# Antibody side chains at the surface of KhpA

The antibody Fv studied here covered a helix, the neighbouring strands and their connecting loops on KhpA, a bacterial RNA-binding protein. This surface was largely polar and rich in arginine.

Target sequence: MLREFLEASVRALVDDHEAIHIEEERNGSLLRYRIRVADADRGRVIGKNGRIINALRTVGQAVGSKNRVRVQILVITEEAQPAAAETESEA

Starting Fv: VH: QVQLVQSGAEVKKPGASVKVSCKASGYIFLAAIVEWVRQAPRQGLEWMGEIYPVTGETRLNQKFKDRVTMTRDTSTSTVYMELSSLRSEDTAVYYCARDDLPILITYWGQGTLVTVSS VL: DIVMTQTPLSLSVTPGQPASISCRSSQSLGDSKRAFSLYWYLHKPGQPPQLLIYEVSNLASGVPDRFSGSGSGTDFTLKISRVEAEDVGVYYCMQPYELPNTFGGGTKVEIK

A model of the two together, with the target as the first chain:
């Protein structure tokens, strides 16, 4: 539901559709979406003064309030989270 | 600039109710969950509950059972916390705090002292 | 409810020396082994609480890098590499992993 909404919204906002990646992670009462897009498209998802991403977050909060989860939505940079490696060898 | 401005200090008698207001500015009011936290004298922080301004839905700490009500007025960008059937143990500073998604409980109001005395 | 236990209850530190505060939760604060919902706050005298660290190790905006956080599962640590006079106050850990949100009992940091 919200994943599909975010995917459609991001796809409508960016030029490089092949670079779109949305990770969904549940952590207890927290439901996090990490949006990855091409660097040139990041500003289109955030919008001036964050207006676009905050609109997405507002919809997310409405959905979360009905489903008893706190929805967190963020646009990540390529170097924001090196711990995104799927291997546990270094942990 | 994000601001949360709370109503002034109150003195109440046991059994009364208090309603604390928290007026938000400098952000999109509907976009952020508002939390309420209190601190009794010489005690730690205690979470009371939260409200989703977009829907008005609340999640309340069961410790307060039916004594706490949280509401919002979207036309004035204000949230309210009302605590009824006051006891002396409810003497505390009451804070509203706003999430800064994706980070929770980030910006705090100045606090409202509620004193309950006979 | 998740119980958050902080140690020590108080800490008296010579200026310029390091400080370390421990927080233990009664259950894991993460569904995975890499993401844990643990926050740190400082409550200075005469001010509202201030967020220092979110999600274990991320410094909040404007927080000096002498503060650091670490830990996983149920055991978490806040470190101050060199304590300054402005660091005086009560430090709280907090978990928003599961409602109700709960705080640790606090650790008072003083300068001696």
């Amino acid at each position: 539901m919200l994943r599909e909404f975010l995917e459609a919204s991001v796809r409508a906002l960016v030029d490089d559709h092949e670079a779109i990646h949305i990770e969904e992670e549940r952590n207890g009462s927290l439901l996090r979406y990490r949006i990855r897009v091409a660097d040139a498209d990041r500003g289109r998802v955030i919008g001036k003064n964050g207006r676009i991403i905050n609109a997405l977050r507002t919809v997310g909060q409405a959905v979360g309030s009905k489903n008893r989860v706190r929805v967190q939505i963020l646009v990540i940079t390529e170097e924001a989270q090196p711990a995104a490696a799927e291997t546990e060898s270094e942990a | 600039q994000v601001q949360l401005v709370q109503s002034g200090a109150e003195v109440k008698k046991p059994g009364a109710s208090v309603k604390v207001s928290c007026k938000a500015s400098g952000y999109i009011f509907l976009a952020a969950i508002v939390e309420w936290v209190r601190q009794a004298p010489r005690q730690g922080l205690e979470w009371m509950g939260e409200i989703y301004p977009v829907t008005g839905e609340t999640r309340l700490n069961q410790k307060f059972k039916d004594r706490v009500t949280m509401t919002r007025d979207t036309s004035t960008s204000t949230v309210y916390m009302e605590l009824s059937s006051l006891r002396s143990e409810d003497t505390a500073v009451y804070y509203c705090a706003r999430d800064d998604l994706p980070i929770l409980i980030t910006y705090w109001g100045q606090g409202t002292l509620v004193t309950v005395s006979s | 409810d998740i119980v958050m236990t902080q140690t020590p209850l108080s800490l008296s530190v010579t200026p310029g020396q390091p400080a370390s505060i421990s927080c233990r939760s009664s259950q894991s604060l993460g569904d995975s082994k890499r993401a844990f919902s643990l926050y740190w706050y400082l409550h200075k005298p005469g001010q509202p609480p201030q967020l220092l660290i979110y999600e274990v190790s991320n410094l909040a905006s404007g927080v000096p890098d002498r503060f650091s956080g670490s830990g996983s599962g149920t055991d978490f640590t806040l470190k101050i590499s060199r304590v300054e006079a402005e660091d005086v106050g009560v430090y709280y850990c907090m978990q928003p992993y599961e409602l109700p949100n709960t705080f640790g009992g606090g650790t008072k940091v003083e300068i001696k």

The structures and all effects on binding came from computation, so they are plausible estimates and not measurements. Binder residues are marked HC (heavy chain) or LC (light chain) and numbered sequentially along each chain; unmarked residues belong to KhpA. Each mutant was made from the running best and compared with it.

## The helix and the N27 loop

The first mutant combined HC A31->Q, LC R34->Y and LC Y97->S, and ranked far worse than the start. LC Y97 had rested against N27 and G28 and hydrogen-bonded to S29, whereas HC A31 only grazed the helix and LC R34 had no stable partner. The mutant could not be placed reliably, so its contacts offered no explanation.

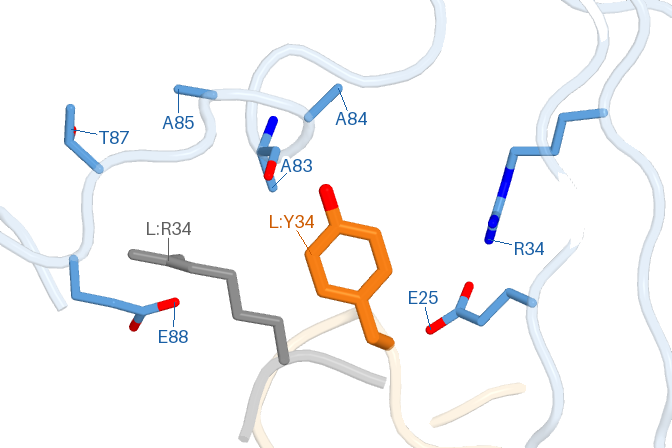
LC R34->Y overlaid on the earlier pose, with the old side chain gray, the new one orange and target residues, including E25 and R34, blue. In every panel, a dashed line is a polar contact in that particular model; the text counts only contacts that most of the models share.

Together, HC E57->H, HC R59->Q and LC S37->Y were predicted to be neutral. HC H57 gained a hydrogen bond to S65, while HC Q59 gave up one to the S65 backbone but removed a positive charge beside R68. LC Y37 traded a bond to N27 for packing against N27 and L30. The pose shifted, and gains may have offset losses.

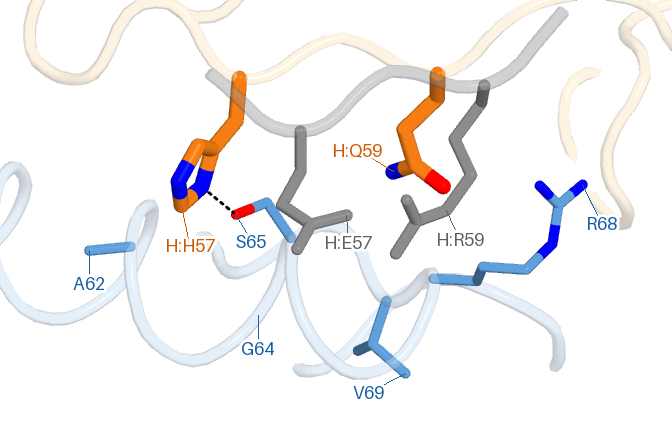
HC R59->Q and HC E57->H near S65, R68 and V69.

LC A35->T was predicted to improve binding and became the running best. Alanine had bonded to N27 through its backbone; threonine lay against N27 and hydrogen-bonded to E25. Reaching this extra strand residue plausibly helped, although the pose also moved and rearranged HC contacts along the helix.

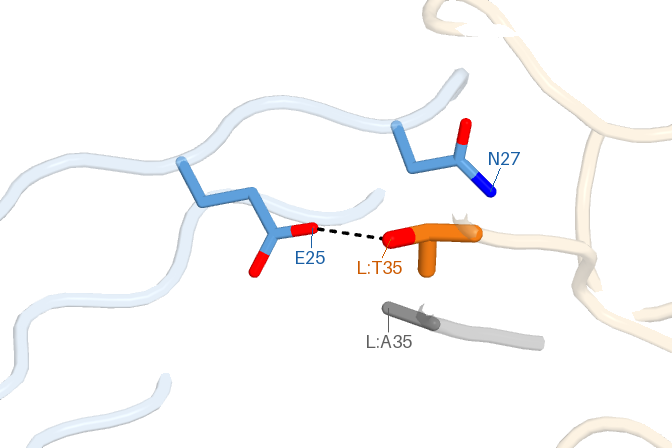
LC A35->T beside E25 and N27.

HC A31->Y underperformed in silico. Tyrosine kept the backbone hydrogen bond that alanine now made to Q61 and added packing against N54. These contacts did not explain the decline, though a large ring may have been awkward so close to the helix.

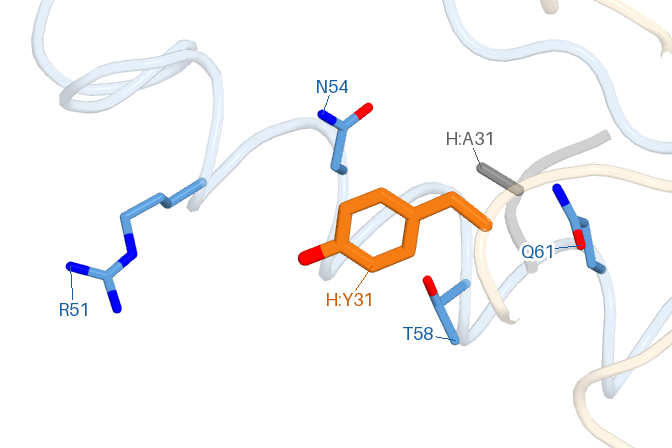
HC A31->Y with R51, N54, T58 and Q61.

The combination of HC V54->Y, HC I103->R and LC G30->Y was expected to reduce affinity sharply. HC V54 had sat against Q61 and A62, while HC I103 brushed Q72 and LC G30 brushed N27. No reliable pose emerged. Added bulk, or another positive charge facing a basic surface, could have been responsible, but no substitution was tested alone.

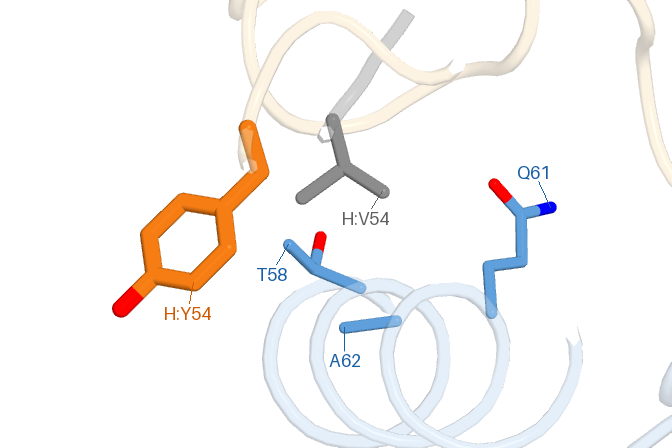
HC V54->Y with T58, Q61 and A62.

A mutant carrying HC I33->H, HC Y52->T and HC T55->N ranked level with the running best. Histidine left R70 and hydrogen-bonded to Q61. Threonine lost the tyrosine's bond to the V69 backbone but touched Q61 and S65, and asparagine exchanged packing against A62 for a bond to S65. The helix apparently tolerated more than one arrangement of polar partners.

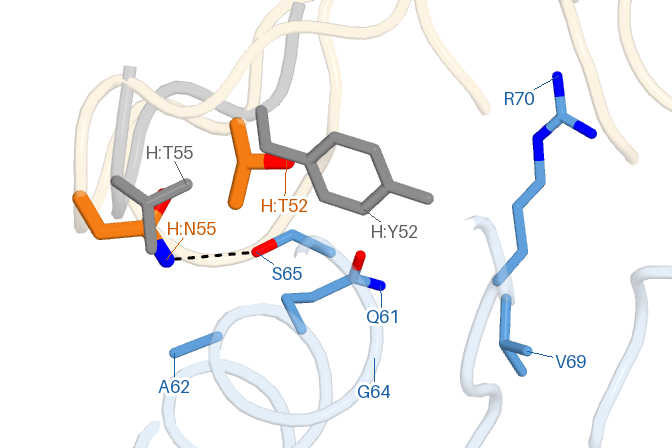
HC Y52->T and HC T55->N near Q61, A62, S65 and V69.

## The light chain along the strands

LC Y97->K was predicted to be deleterious. Lysine preserved both the packing against N27 and G28 and the backbone bonds to S29, but the pose shifted and HC L104 lost contact with R70. A flat ring may have supported this loop better than a flexible chain, since glycine leaves its backbone open to close packing.

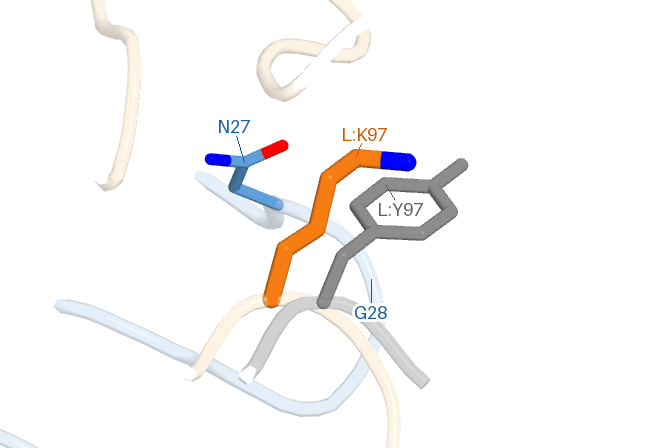
LC Y97->K against N27 and G28.

LC T35->Y left predicted binding about unchanged, and threonine was retained. The ring leaned on E25, replacing a hydrogen bond to that residue and packing against N27. Threonine and tyrosine both reached E25 where alanine had not, suggesting that contact there mattered more than a particular bond.

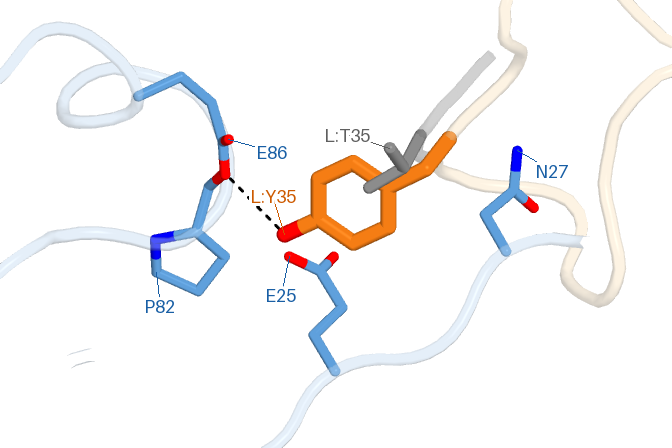
LC T35->Y with E25, N27, P82 and E86.

LC E55->H was predicted to impair binding severely. Glutamate had formed a salt bridge with R32, whereas histidine only skimmed E88 and S89. Backbone bonds from HC P102 to Q72 and from LC L29 to N27 also disappeared. A mostly uncharged histidine cannot replace a carboxylate, and the salt bridge probably helped anchor the surrounding interface.

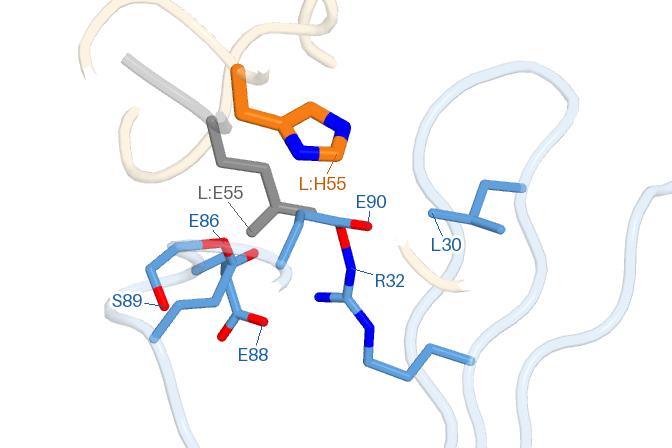
LC E55->H near L30, R32, E88 and S89.

## The strand face and its margins

HC A32->G, HC I33->V and LC F36->N jointly outperformed the running best in silico, and all three were carried forward. Little changed locally: glycine lost a faint contact with Q61, valine still lay against R70, and asparagine grazed N27 as phenylalanine had. Elsewhere, LC R34 gained salt bridges to E23 and E25. The benefit may therefore have been indirect, through loop positioning, and could not be assigned to one substitution.

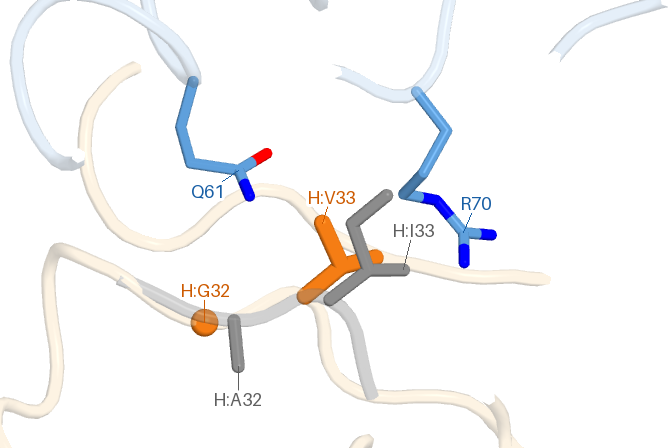
HC I33->V and HC A32->G with Q61 and R70.

LC L59->R was predicted to be neutral and was not kept. Neither side chain made lasting contact with KhpA, which probably explained why the added charge mattered so little.

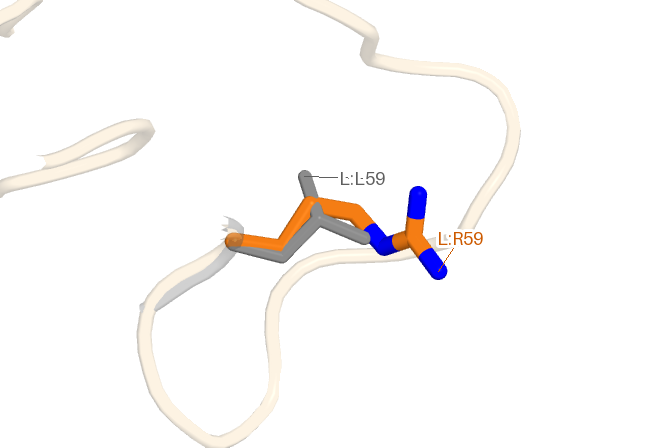
LC L59->R, with the old binder overlaid on the new pose and no target residue near enough to draw.

With LC K33->S, LC S37->V and LC Y97->L, the design ranked worse. LC position 33 had no steady partner either way. Valine lost the serine's hydrogen bond to N27, while leucine kept the tyrosine's contacts. LC L29 and LC D31 also lost backbone bonds to N27, although LC T35 gained one. A thinner network around N27, the missing ring, or both could have contributed.

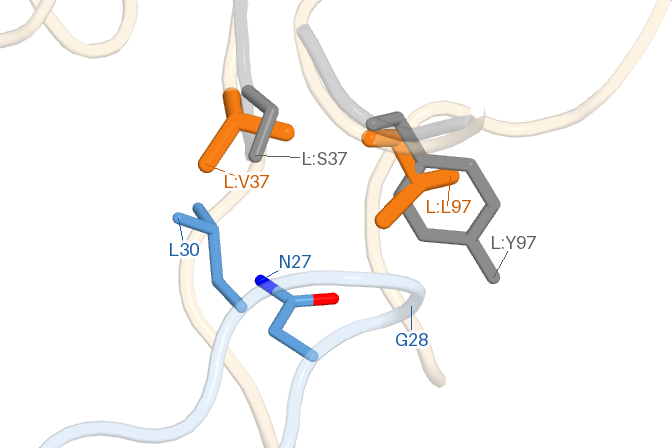
LC Y97->L and LC S37->V beside N27, G28 and L30.

HC L101->Q was expected to enhance affinity and joined the running best. Leucine had simply packed against R57, Q72 and L74. Glutamine stayed against R57 and Q72 while hydrogen-bonding to R57 and to the backbone of V71 and I73. An amide can both donate and accept hydrogen bonds, which likely suited the exposed backbone groups of this strand.

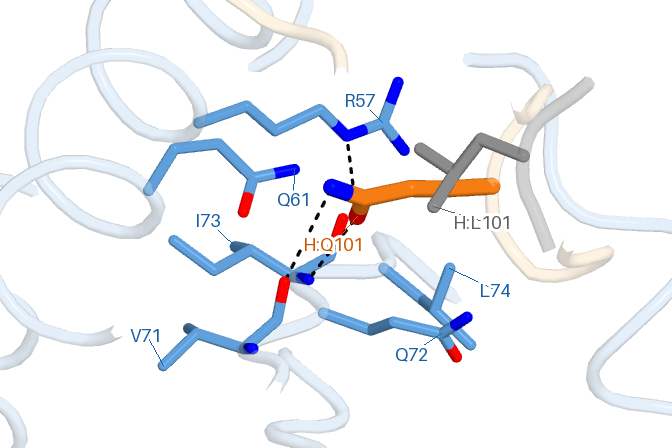
HC L101->Q among R57, V71, Q72, I73 and L74.

## The helix and loops flanking R70

The mutant with HC R59->W, LC G30->S and LC S37->T was predicted to impair binding. Tryptophan lay against S65 and R68, removing a like-charge pairing but also the bond to the S65 backbone. LC S30 remained marginal to N27, and LC T37 lost the hydrogen bond to it. Similar bonds had been lost in an earlier neutral mutant, so these losses alone were an incomplete explanation.

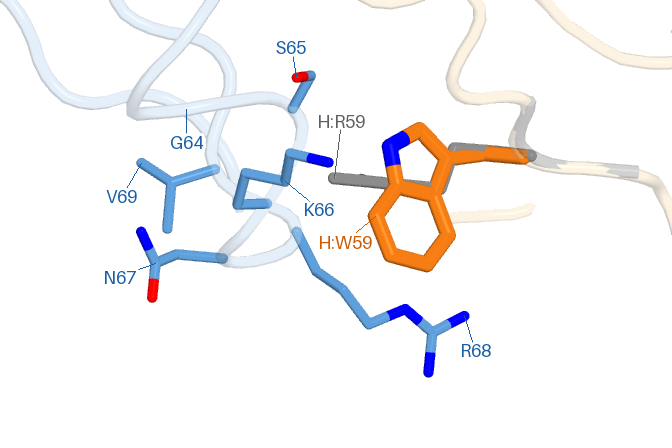
HC R59->W near S65, K66, N67 and R68.

HC A31->T ranked worse. Threonine kept the alanine's contact with N54 but lost its backbone bond to Q61. Bonds from HC Q101 to V71 and from HC P102 to R32 also went, although HC D99 gained a salt bridge to R70. Every mutant that enlarged HC A31 fared worse, suggesting that a small residue fitted best.

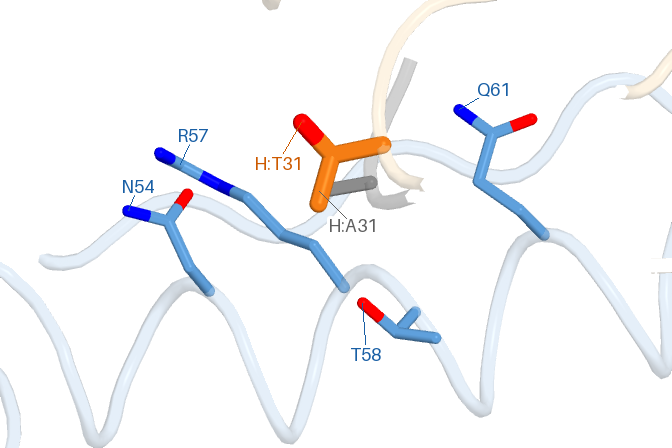
HC A31->T with N54, R57, T58 and Q61.

LC Y97->R underperformed in silico. Arginine retained the tyrosine's contacts and even added a hydrogen bond to N27, but HC contacts with R70, V71 and R32 were lost. As with lysine, preserving local contacts was not enough, perhaps because the ring helped seat the whole Fv.

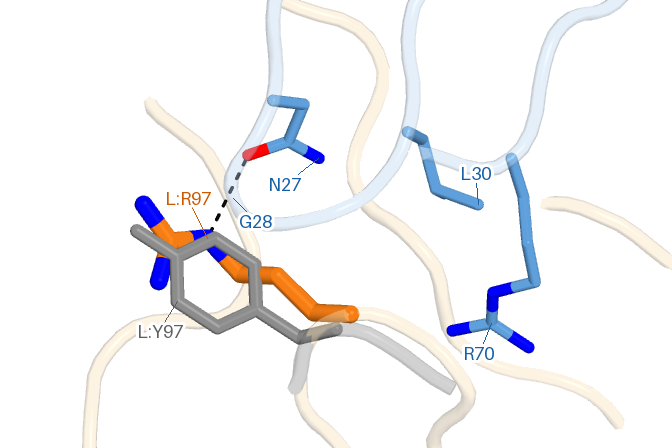
LC Y97->R with N27, G28, L30 and R70.

## The whole interface

The best design overall carried HC A32->G, HC I33->V, HC L101->Q, LC A35->T and LC F36->N. It ranked far better than the start, and its interface was predicted with confidence.

Final Fv: VH: QVQLVQSGAEVKKPGASVKVSCKASGYIFLAGVVEWVRQAPRQGLEWMGEIYPVTGETRLNQKFKDRVTMTRDTSTSTVYMELSSLRSEDTAVYYCARDDQPILITYWGQGTLVTVSS VL: DIVMTQTPLSLSVTPGQPASISCRSSQSLGDSKRTNSLYWYLHKPGQPPQLLIYEVSNLASGVPDRFSGSGSGTDFTLKISRVEAEDVGVYYCMQPYELPNTFGGGTKVEIK

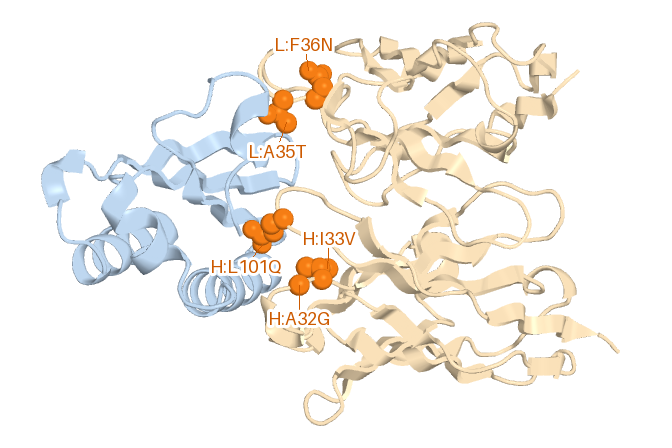
The final complex, with KhpA pale blue, the Fv pale orange and side chains that differ from the start as orange spheres.

The predictions favored acidic partners for the target's strand arginines: LC E55 for R32 and, in the final model, HC E35 and HC E50 for R70. They also favored an amide at HC 101 to link R57 with the V71 and I73 backbone. Around the N27 loop, they preferred tyrosine at LC 97 and a residue able to reach E25 at LC 35, with weaker evidence for serine at LC 37. Against the helix, alanine suited HC 31, while several nearby positions accepted other polar residues.

The substitutions to avoid were those that removed the charge at LC 55, enlarged HC 31 or replaced the ring at LC 97, even when the new side chain added a contact of its own.